Client: What stands out on this target, a bacterial 4-vinyl reductase 4VR domain-containing protein, is a phenylalanine on a helix with arginines on both sides, a greasy patch ringed by positive charge.
The target sequence: MPGVRGNSFATINRWLGQNLSVEDYRELISSMRPPVTRILTKPEGWSWYPLEYLSEILLSLKDSKNLRNGETLDQLGRFLADEDMGGAPKTTTSFMPMPRVLPRVPFLWSRSMDCGDFNILLVSESENKASICLSGYDGGPMHCALIRAWLERTFELMSGGKVSVEETSCRYANGGNACHWEVSWE
The starting minibinder, 65 residues long: MEVKVTKKEIKEAYELSNKFLFNDDFTVDSLDDDTIKTLKEFYKKYDRNFAKNFLKLLRYDKELR

This is the structural model for those sequences.
Amino acid sequence: MPGVRGNSFATINRWLGQNLSVEDYRELISSMRPPVTRILTKPEGWSWYPLEYLSEILLSLKDSKNLRNGETLDQLGRFLADEDMGGAPKTTTSFMPMPRVLPRVPFLWSRSMDCGDFNILLVSESENKASICLSGYDGGPMHCALIRAWLERTFELMSGGKVSVEETSCRYANGGNACHWEVSWE
Amino acid sequence: MEVKVTKKEIKEAYELSNKFLFNDDFTVDSLDDDTIKTLKEFYKKYDRNFAKNFLKLLRYDKELR
């Protein structure tokens, strides 16, 4: 059964508390099934929970009138990346070049997700570009935008430079098995 | 088959993995035997995707050398 680490739910709940009024937060919570809201509000950080719970939360956010359209998933993805890093890049101890950052993505992903297989398809150091894909991930259409933002911010934090991540193919739009991104850096 | 891993052991493996994720100075050649043992035991017991992707990282890092 595909799962999500409890720490991810705790982080999402923290973001919701920072970005929603009490009234809007209460309305969002009431729109979801009780098992989902229990885990969102009181997860055990190192436990695995059903991926469908995350999918329900993201869908409820999309349907919510109380969040700005089109920017919510980018903001949340960026916040997840910031919280995953725990302040380490802010110490400026050591940034690494993007060719060494890229192969760390599958491992970093697997700290929060027990499903999905990230692969680095191509790296062009001369063009400062790479292609990556995520296969075997059934999180639903909201997840690709979230992951794009999470990847982009993670790469910025680890490399210390500007990084752009653009989705080039979405399995939920194209009926395929994977989502694809092109990564470019300065 | 049903090997139990404590929350403390999971947290320790996570914290140990940070040495490689966020520090360019750490390479596969600099890994000590305790780190490798911890990750292999974690792979066997509890979190196969975690361990599999860490092994991918180790192989990829070695190939860059």
């Amino acid at each position: 059964m595909p799962g999500v680490r409890g720490n991810s739910f705790a982080t999402i709940n923290r973001w919701l508390g920072q970005n929603l009024s009490v009234e809007d937060y209460r309305e969002l919570i009431s729109s979801m099934r009780p098992p989902v809201t229990r885990i969102l509000t009181k997860p055990e950080g190192w436990s695995w929970y059903p991926l469908e719970y995350l999918s329900e939360i993201l869908l409820s956010l999309k349907d919510s009138k109380n969040l700005r359209n089109g920017e919510t998933l980018d903001q949340l993805g960026r916040f997840l990346a910031d919280e995953d890093m725990g302040g380490a890049p802010k110490t400026t101890t050591s940034f690494m070049p993007m060719p060494r950052v890229l192969p760390r993505v599958p491992f970093l992903w697997s700290r929060s997700m027990d499903c999905g297989d990230f692969n680095i398809l191509l790296v062009s150091e001369s063009e400062n570009k790479a292609s990556i894909c995520l296969s075997g991930y059934d999180g639903g259409p909201m997840h690709c935008a979230l992951i794009r933002a999470w990847l982009e911010r993670t790469f910025e934090l680890m490399s210390g430079g500007k990084v752009s991540v653009e989705e080039t193919s979405c399995r939920y739009a194209n009926g395929g098995n994977a989502c694809h991104w092109e990564v470019s850096w300065e | 088959m049903e090997v139990k891993v404590t929350k403390k052991e999971i947290k320790e493996a996570y914290e140990l993995s940070n040495k490689f994720l966020f520090n360019d100075d750490f390479t596969v050649d600099s890994l000590d035997d305790d780190t490798i043992k911890t990750l292999k035991e974690f792979y066997k017991k509890y979190d196969r995707n975690f361990a599999k992707n860490f092994l991918k990282l180790l192989r990829y890092d070695k190939e860059l050398r």
That phenylalanine is Phe107, with Arg104 and Arg111 as its neighbors. How firm is the ground here?

Consultant: The structures are computed, and "stronger" or "weaker" here reflects predicted interface quality, not a measured affinity. The starting design has no reliable modelled placement on the target. It serves as the first template, and each mutant is compared with the template of the moment.

Client: Begin with K11E, on the binder's helix 1. It turns a positive side chain negative. What happens?

Consultant: The modelled interaction stays about level, so the template keeps Lys11. Neither version docks reliably in the model, so there are no trustworthy contacts to compare. The result says little about which charge suits this spot.

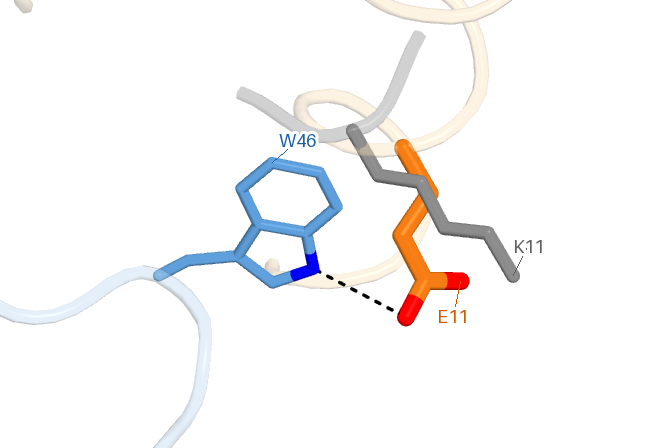
Close-up of K11E, with the old side chain in gray, the new one in orange and the target's Trp46 in blue. These views use one predicted model apiece and draw its polar contacts as dashes; the discussion ignores those that don't recur across predictions.

Client: Next is D24F, in the loop after helix 1. A small acid becomes a large aromatic.

Consultant: No real change is predicted, and Asp24 stays. Again, both versions lack a dependable placement, so the contacts cannot show whether this loop prefers charge or bulk.

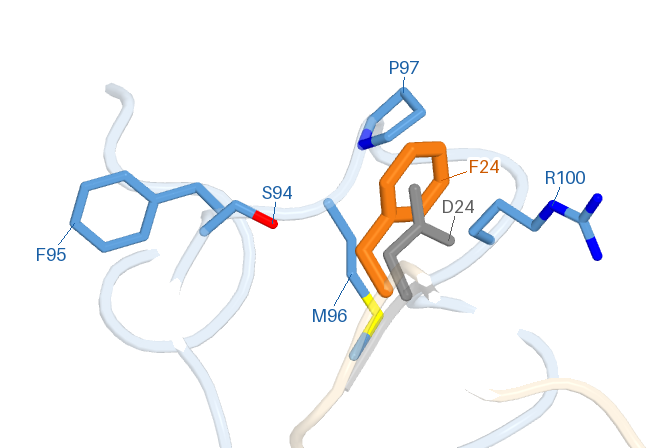
Close-up of D24F, with target residues Ser94, Phe95, Met96, Pro97 and Arg100 drawn.

Client: Now Y60V, on helix 3. A big aromatic with a hydroxyl gives way to a compact, purely greasy side chain.

Consultant: This mutant is predicted to strengthen binding, and Val60 enters the template. The model now settles on a placement, with Val60 resting against the target's Pro103. A small nonpolar side chain probably suits a proline surface, though with no reliable "before" picture, the reason remains tentative.

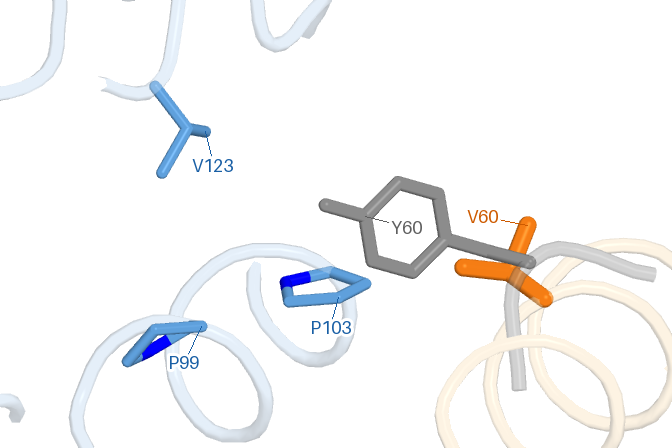
Close-up of Y60V, with target residues Pro99, Pro103 and Val123 drawn.

Client: On that template, L21Y sits near the end of helix 1. It keeps some greasiness but adds a ring and a hydroxyl.

Consultant: The modelled interaction gets much weaker, and Leu21 stays. In the template, Leu21 nestles against Arg104, Phe107, Leu108 and Arg111, while its backbone hydrogen-bonds to Arg104. With tyrosine, the reliable placement is gone. The likely problem is size: the larger side chain may not fit where leucine does.

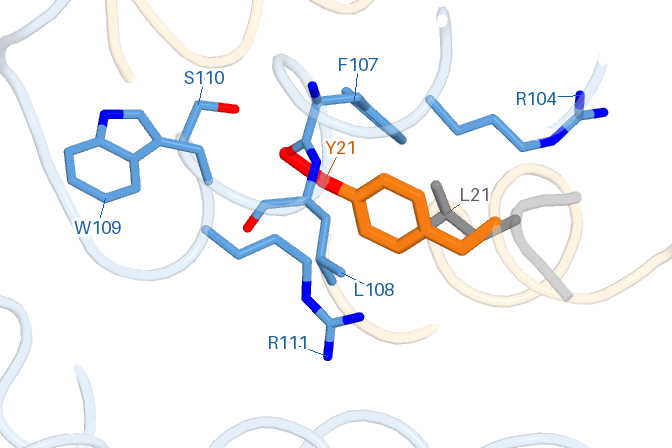
Close-up of L21Y, with target residues Arg104, Phe107, Leu108, Trp109, Ser110 and Arg111 drawn.

Client: Y14F, in the middle of helix 1, removes only a hydroxyl.

Consultant: Predicted binding holds steady, and the template keeps Tyr14. Both side chains lie against the target's Trp46 and Arg111. The ring appears to do most of the work here, with the hydroxyl adding little.

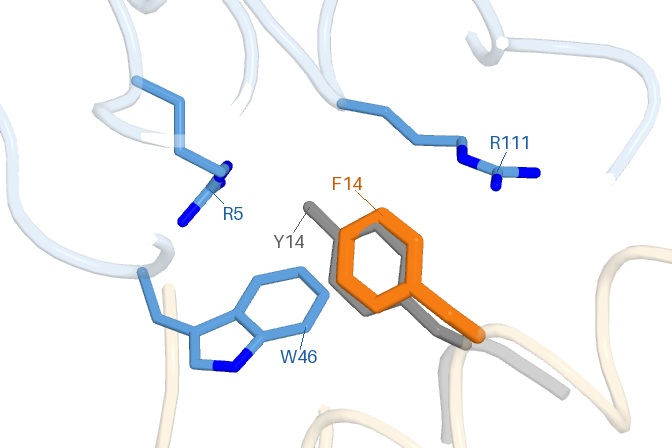
Close-up of Y14F, with target residues Arg5, Trp46 and Arg111 drawn.

Client: S17D, one turn further along helix 1, places an acid in a neighborhood rich in arginine.

Consultant: It is predicted to weaken binding, so Ser17 remains. Serine touches Phe107 and hydrogen-bonds to Arg111. Aspartate still touches Phe107 but loses the bond to Arg111, despite the opposite charges. One plausible reading is that a charged group sits poorly beside the phenylalanine.

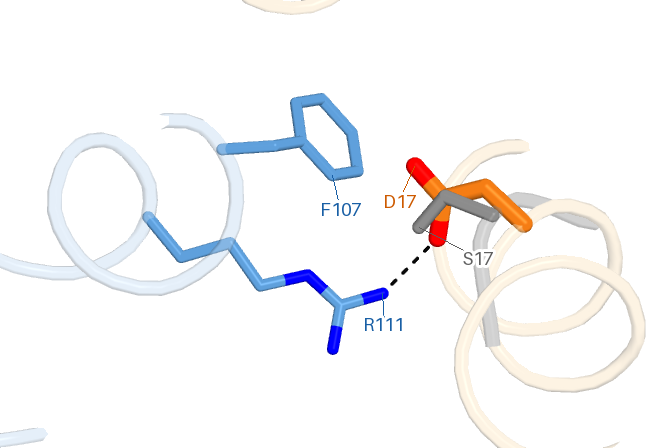
Close-up of S17D, with target residues Phe107 and Arg111 drawn.

Client: F20Q, also on helix 1, exchanges an aromatic for a polar amide.

Consultant: A large loss is predicted, and Phe20 stays. Its one listed contact is a hydrogen bond from its backbone to Arg104, which glutamine could in principle make too. Instead, the mutant has no dependable placement. The contacts don't settle why; perhaps the greasy ring matters within the binder itself.

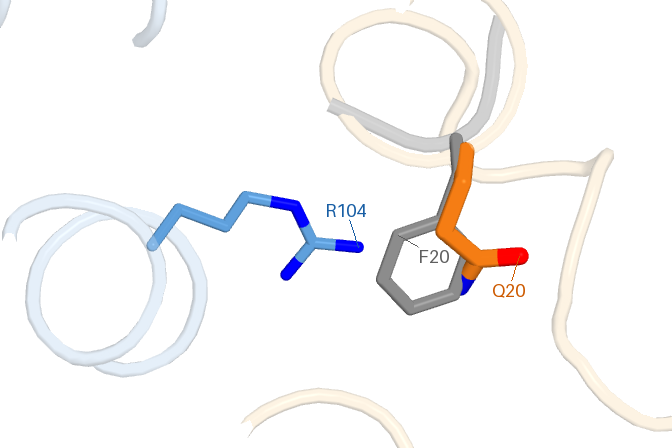
Close-up of F20Q, with the target's Arg104 drawn.

Client: Back to position 60 with V60W, which puts the largest aromatic where valine now sits.

Consultant: The modelled interaction gets weaker, and Val60 keeps its place. Oddly, the contacts grow: Trp60 reaches Ile120 as well as Pro103, while the binder's Asn49 meets Asp114 and its Lys56 pairs with Asp117 and bonds to the backbone of Phe118. The contact list therefore doesn't explain the loss, though tryptophan's bulk may carry a cost that the list doesn't show.

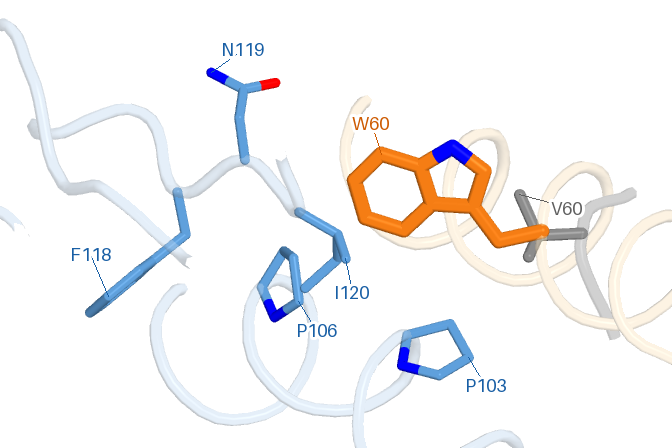
Close-up of V60W, with target residues Pro103, Pro106, Phe118, Asn119 and Ile120 drawn.

Client: R65Q, at the binder's last residue, removes a positive charge that faces the target's own arginines.

Consultant: Binding is predicted to weaken sharply, so Arg65 stays. In the template it lies along Arg100, with like charge close to both Arg100 and Arg104. Relieving that repulsion might be expected to help, yet the mutant loses its reliable placement. The contacts offer no explanation.

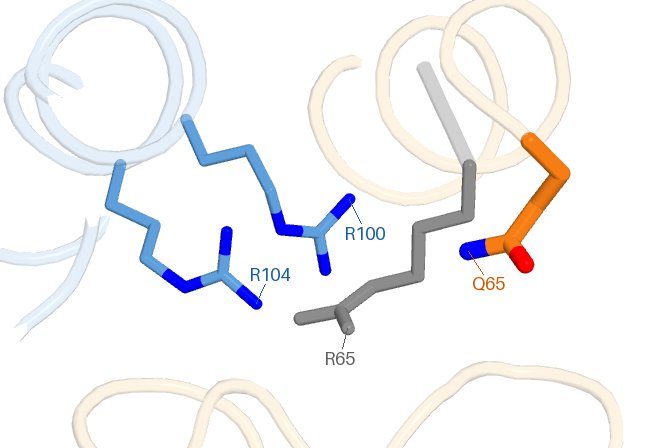
Close-up of R65Q, with target residues Arg100 and Arg104 drawn.

Client: Y14Q returns to position 14, this time replacing the ring with a polar chain.

Consultant: Here the modelled interaction gets far weaker, and Tyr14 stays. The contacts with Trp46 and Arg111 vanish along with any dependable placement. Set beside Y14F, this suggests that the position needs an aromatic ring, which glutamine lacks.

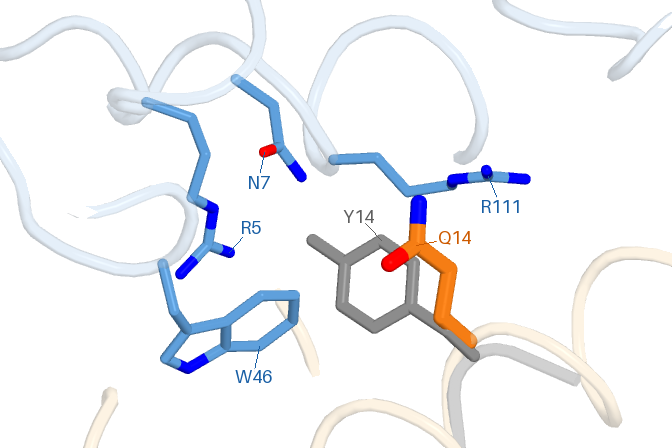
Close-up of Y14Q, with target residues Arg5, Asn7, Trp46 and Arg111 drawn.

Client: D47S, in the loop between helices 2 and 3, swaps an acid for a small neutral side chain.

Consultant: This mutant is predicted to strengthen binding by a wide margin, and Ser47 joins Val60 in the template. It does so despite losing Asp47's salt bridge with Arg5; Ser47 itself only grazes Trp48 and Asp114. Nearby, the binder's Tyr43 now meets Phe107, and Tyr46 gains Trp46 plus a backbone hydrogen bond to Arg5. Elsewhere, Leu57 loses Pro103 and Leu64 loses Arg100. Removing the charge may let the neighboring tyrosines settle better, but that is only an inference.

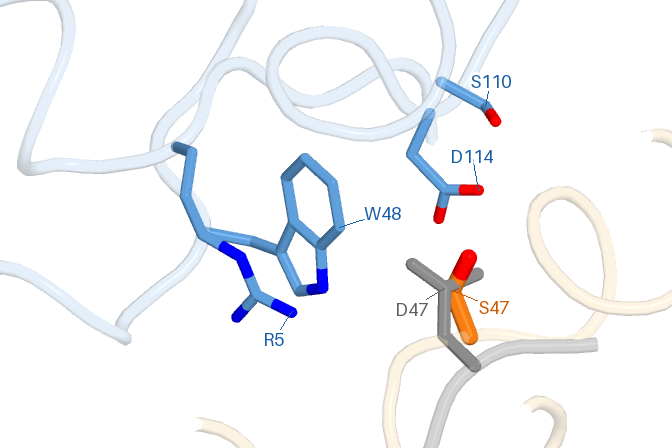
Close-up of D47S, with target residues Arg5, Trp48, Ser110 and Asp114 drawn.

Client: With that template, Y46Q at the end of helix 2 trades an aromatic for an amide.

Consultant: Predicted binding drops steeply, and Tyr46 stays. Tyr46 lies against Arg5, Trp46 and Arg111, its side chain bonds to the backbone of Arg111, and its own backbone bonds to Arg5. Gln46 keeps just one contact, a backbone hydrogen bond to Trp48. Contacts made by Lys56, Asp61 and Leu64 on helix 3 shrink too. The missing ring is the likeliest cause.

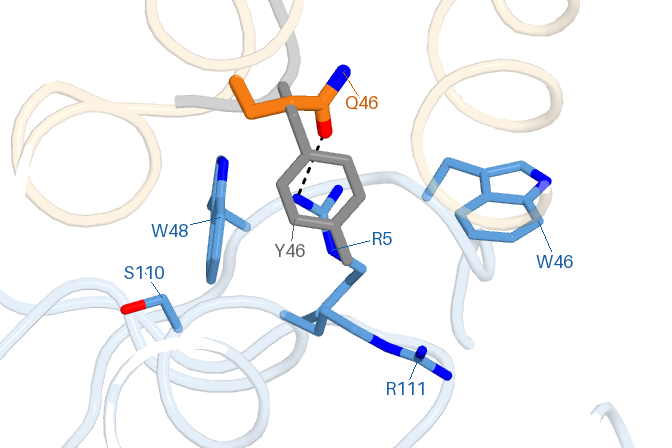
Close-up of Y46Q, with target residues Arg5, Trp46, Trp48, Ser110 and Arg111 drawn.

Client: F50A, on helix 3, cuts a large aromatic down to a methyl group.

Consultant: The mutant is predicted to weaken binding, so Phe50 is kept. The phenylalanine covers Phe107, Ser110 and Arg111; alanine reaches only Ser110. Tyr14 and Lys7 pick up some new contacts, but Ser17 loses its bond to Arg111. Alanine is probably too small to cover Phe107.

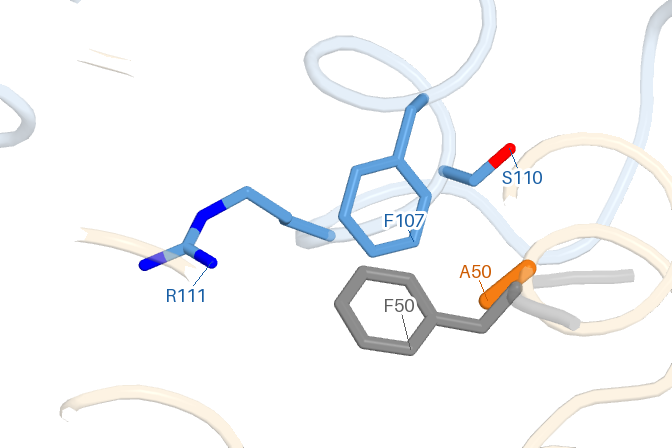
Close-up of F50A, with target residues Phe107, Ser110 and Arg111 drawn.

Client: E41D, on helix 2, keeps the charge and shortens the side chain slightly.

Consultant: A large weakening is predicted, and Glu41 stays. Neither acid has a lasting contact with the target, so any effect must be indirect. Tyr46 does lose its contacts with Arg5 and its bond to the backbone of Arg111, but the contacts don't show how position 41 would cause that.

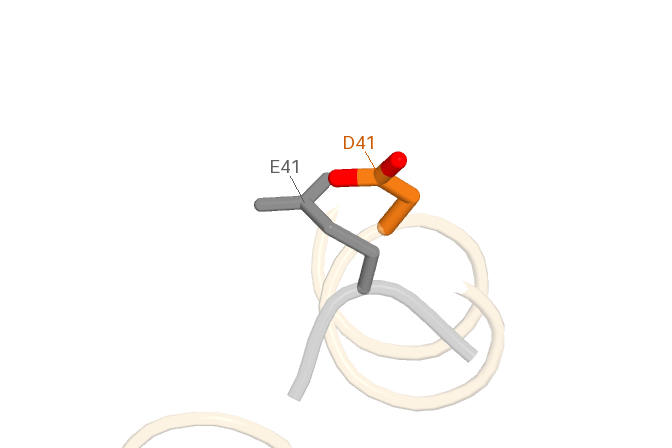
Close-up of E41D, where no target residue is close enough to be drawn.

Client: L57I, on helix 3, keeps the size and greasiness and changes only the branching.

Consultant: Even so, the modelled interaction gets far weaker, and Leu57 remains. Both side chains touch Arg104 and Phe107. The visible losses are elsewhere, where Asp61 and Leu64 both let go of Pro103. Side-chain shape may matter here, but the contacts at position 57 don't account for the size of the drop.

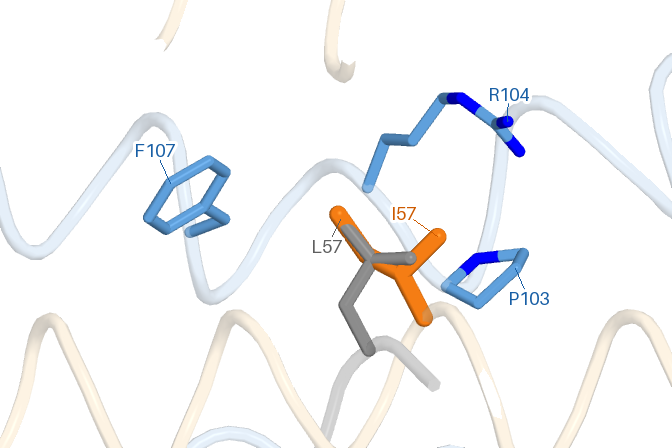
Close-up of L57I, with target residues Pro103, Arg104 and Phe107 drawn.

Client: K56N, also on helix 3, replaces a long positive side chain with a short neutral one.

Consultant: It is predicted to weaken binding greatly, and Lys56 stays. The lysine lies against Pro106, pairs with Asp117, and hydrogen-bonds to Asn119 and the backbone of Phe118. Asn56 holds none of these steadily. Lys52 picks up a salt bridge with Asp117, but that doesn't rescue the mutant. Asparagine lacks both the charge and the reach.

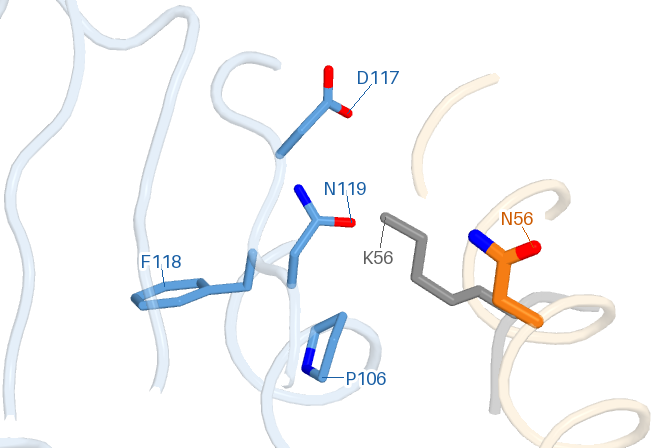
Close-up of K56N, with target residues Pro106, Asp117, Phe118 and Asn119 drawn.

Client: Where does that leave the template?

Consultant: The best design overall carries two mutations, Y60V and D47S. It is predicted to bind far better than the starting design, and its modelled placement is now confident.
The final sequence: MEVKVTKKEIKEAYELSNKFLFNDDFTVDSLDDDTIKTLKEFYKKYSRNFAKNFLKLLRVDKELR

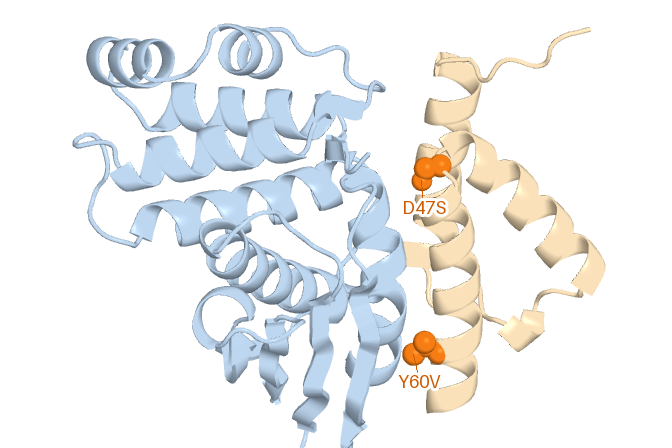
The whole final complex, with the target in pale blue, the binder in pale orange and the side chains that differ from the start as orange spheres.

Client: So what does this target want from a binder?

Consultant: The predictions favor a greasy, well-fitted cover over Phe107 and its arginine neighbors. Leucine suits position 21, where tyrosine fares badly, and position 57, where even isoleucine does. Phenylalanine is favored at position 50 over alanine, and at position 20 over glutamine, though the reason at 20 is unclear.

Around Trp46 and Arg111, aromatic rings are favored. Position 14 accepts tyrosine or phenylalanine but not glutamine, and position 46 favors tyrosine over glutamine.

Polar groups need the right partner. Lys56 suits the patch around Asp117, while Ser17 serves Arg111 better than an acid does. Facing Pro103, valine at position 60 is preferred to tyrosine or tryptophan.

As for what to avoid, don't assume that an acid near an arginine helps: aspartate does worse than serine at both 17 and 47. Nor do extra contacts guarantee a gain, as V60W shows. Glu41 and Arg65 are best left alone, even though their contacts don't explain why. Positions 11 and 24 remain open, because both were tried before the model had a reliable placement.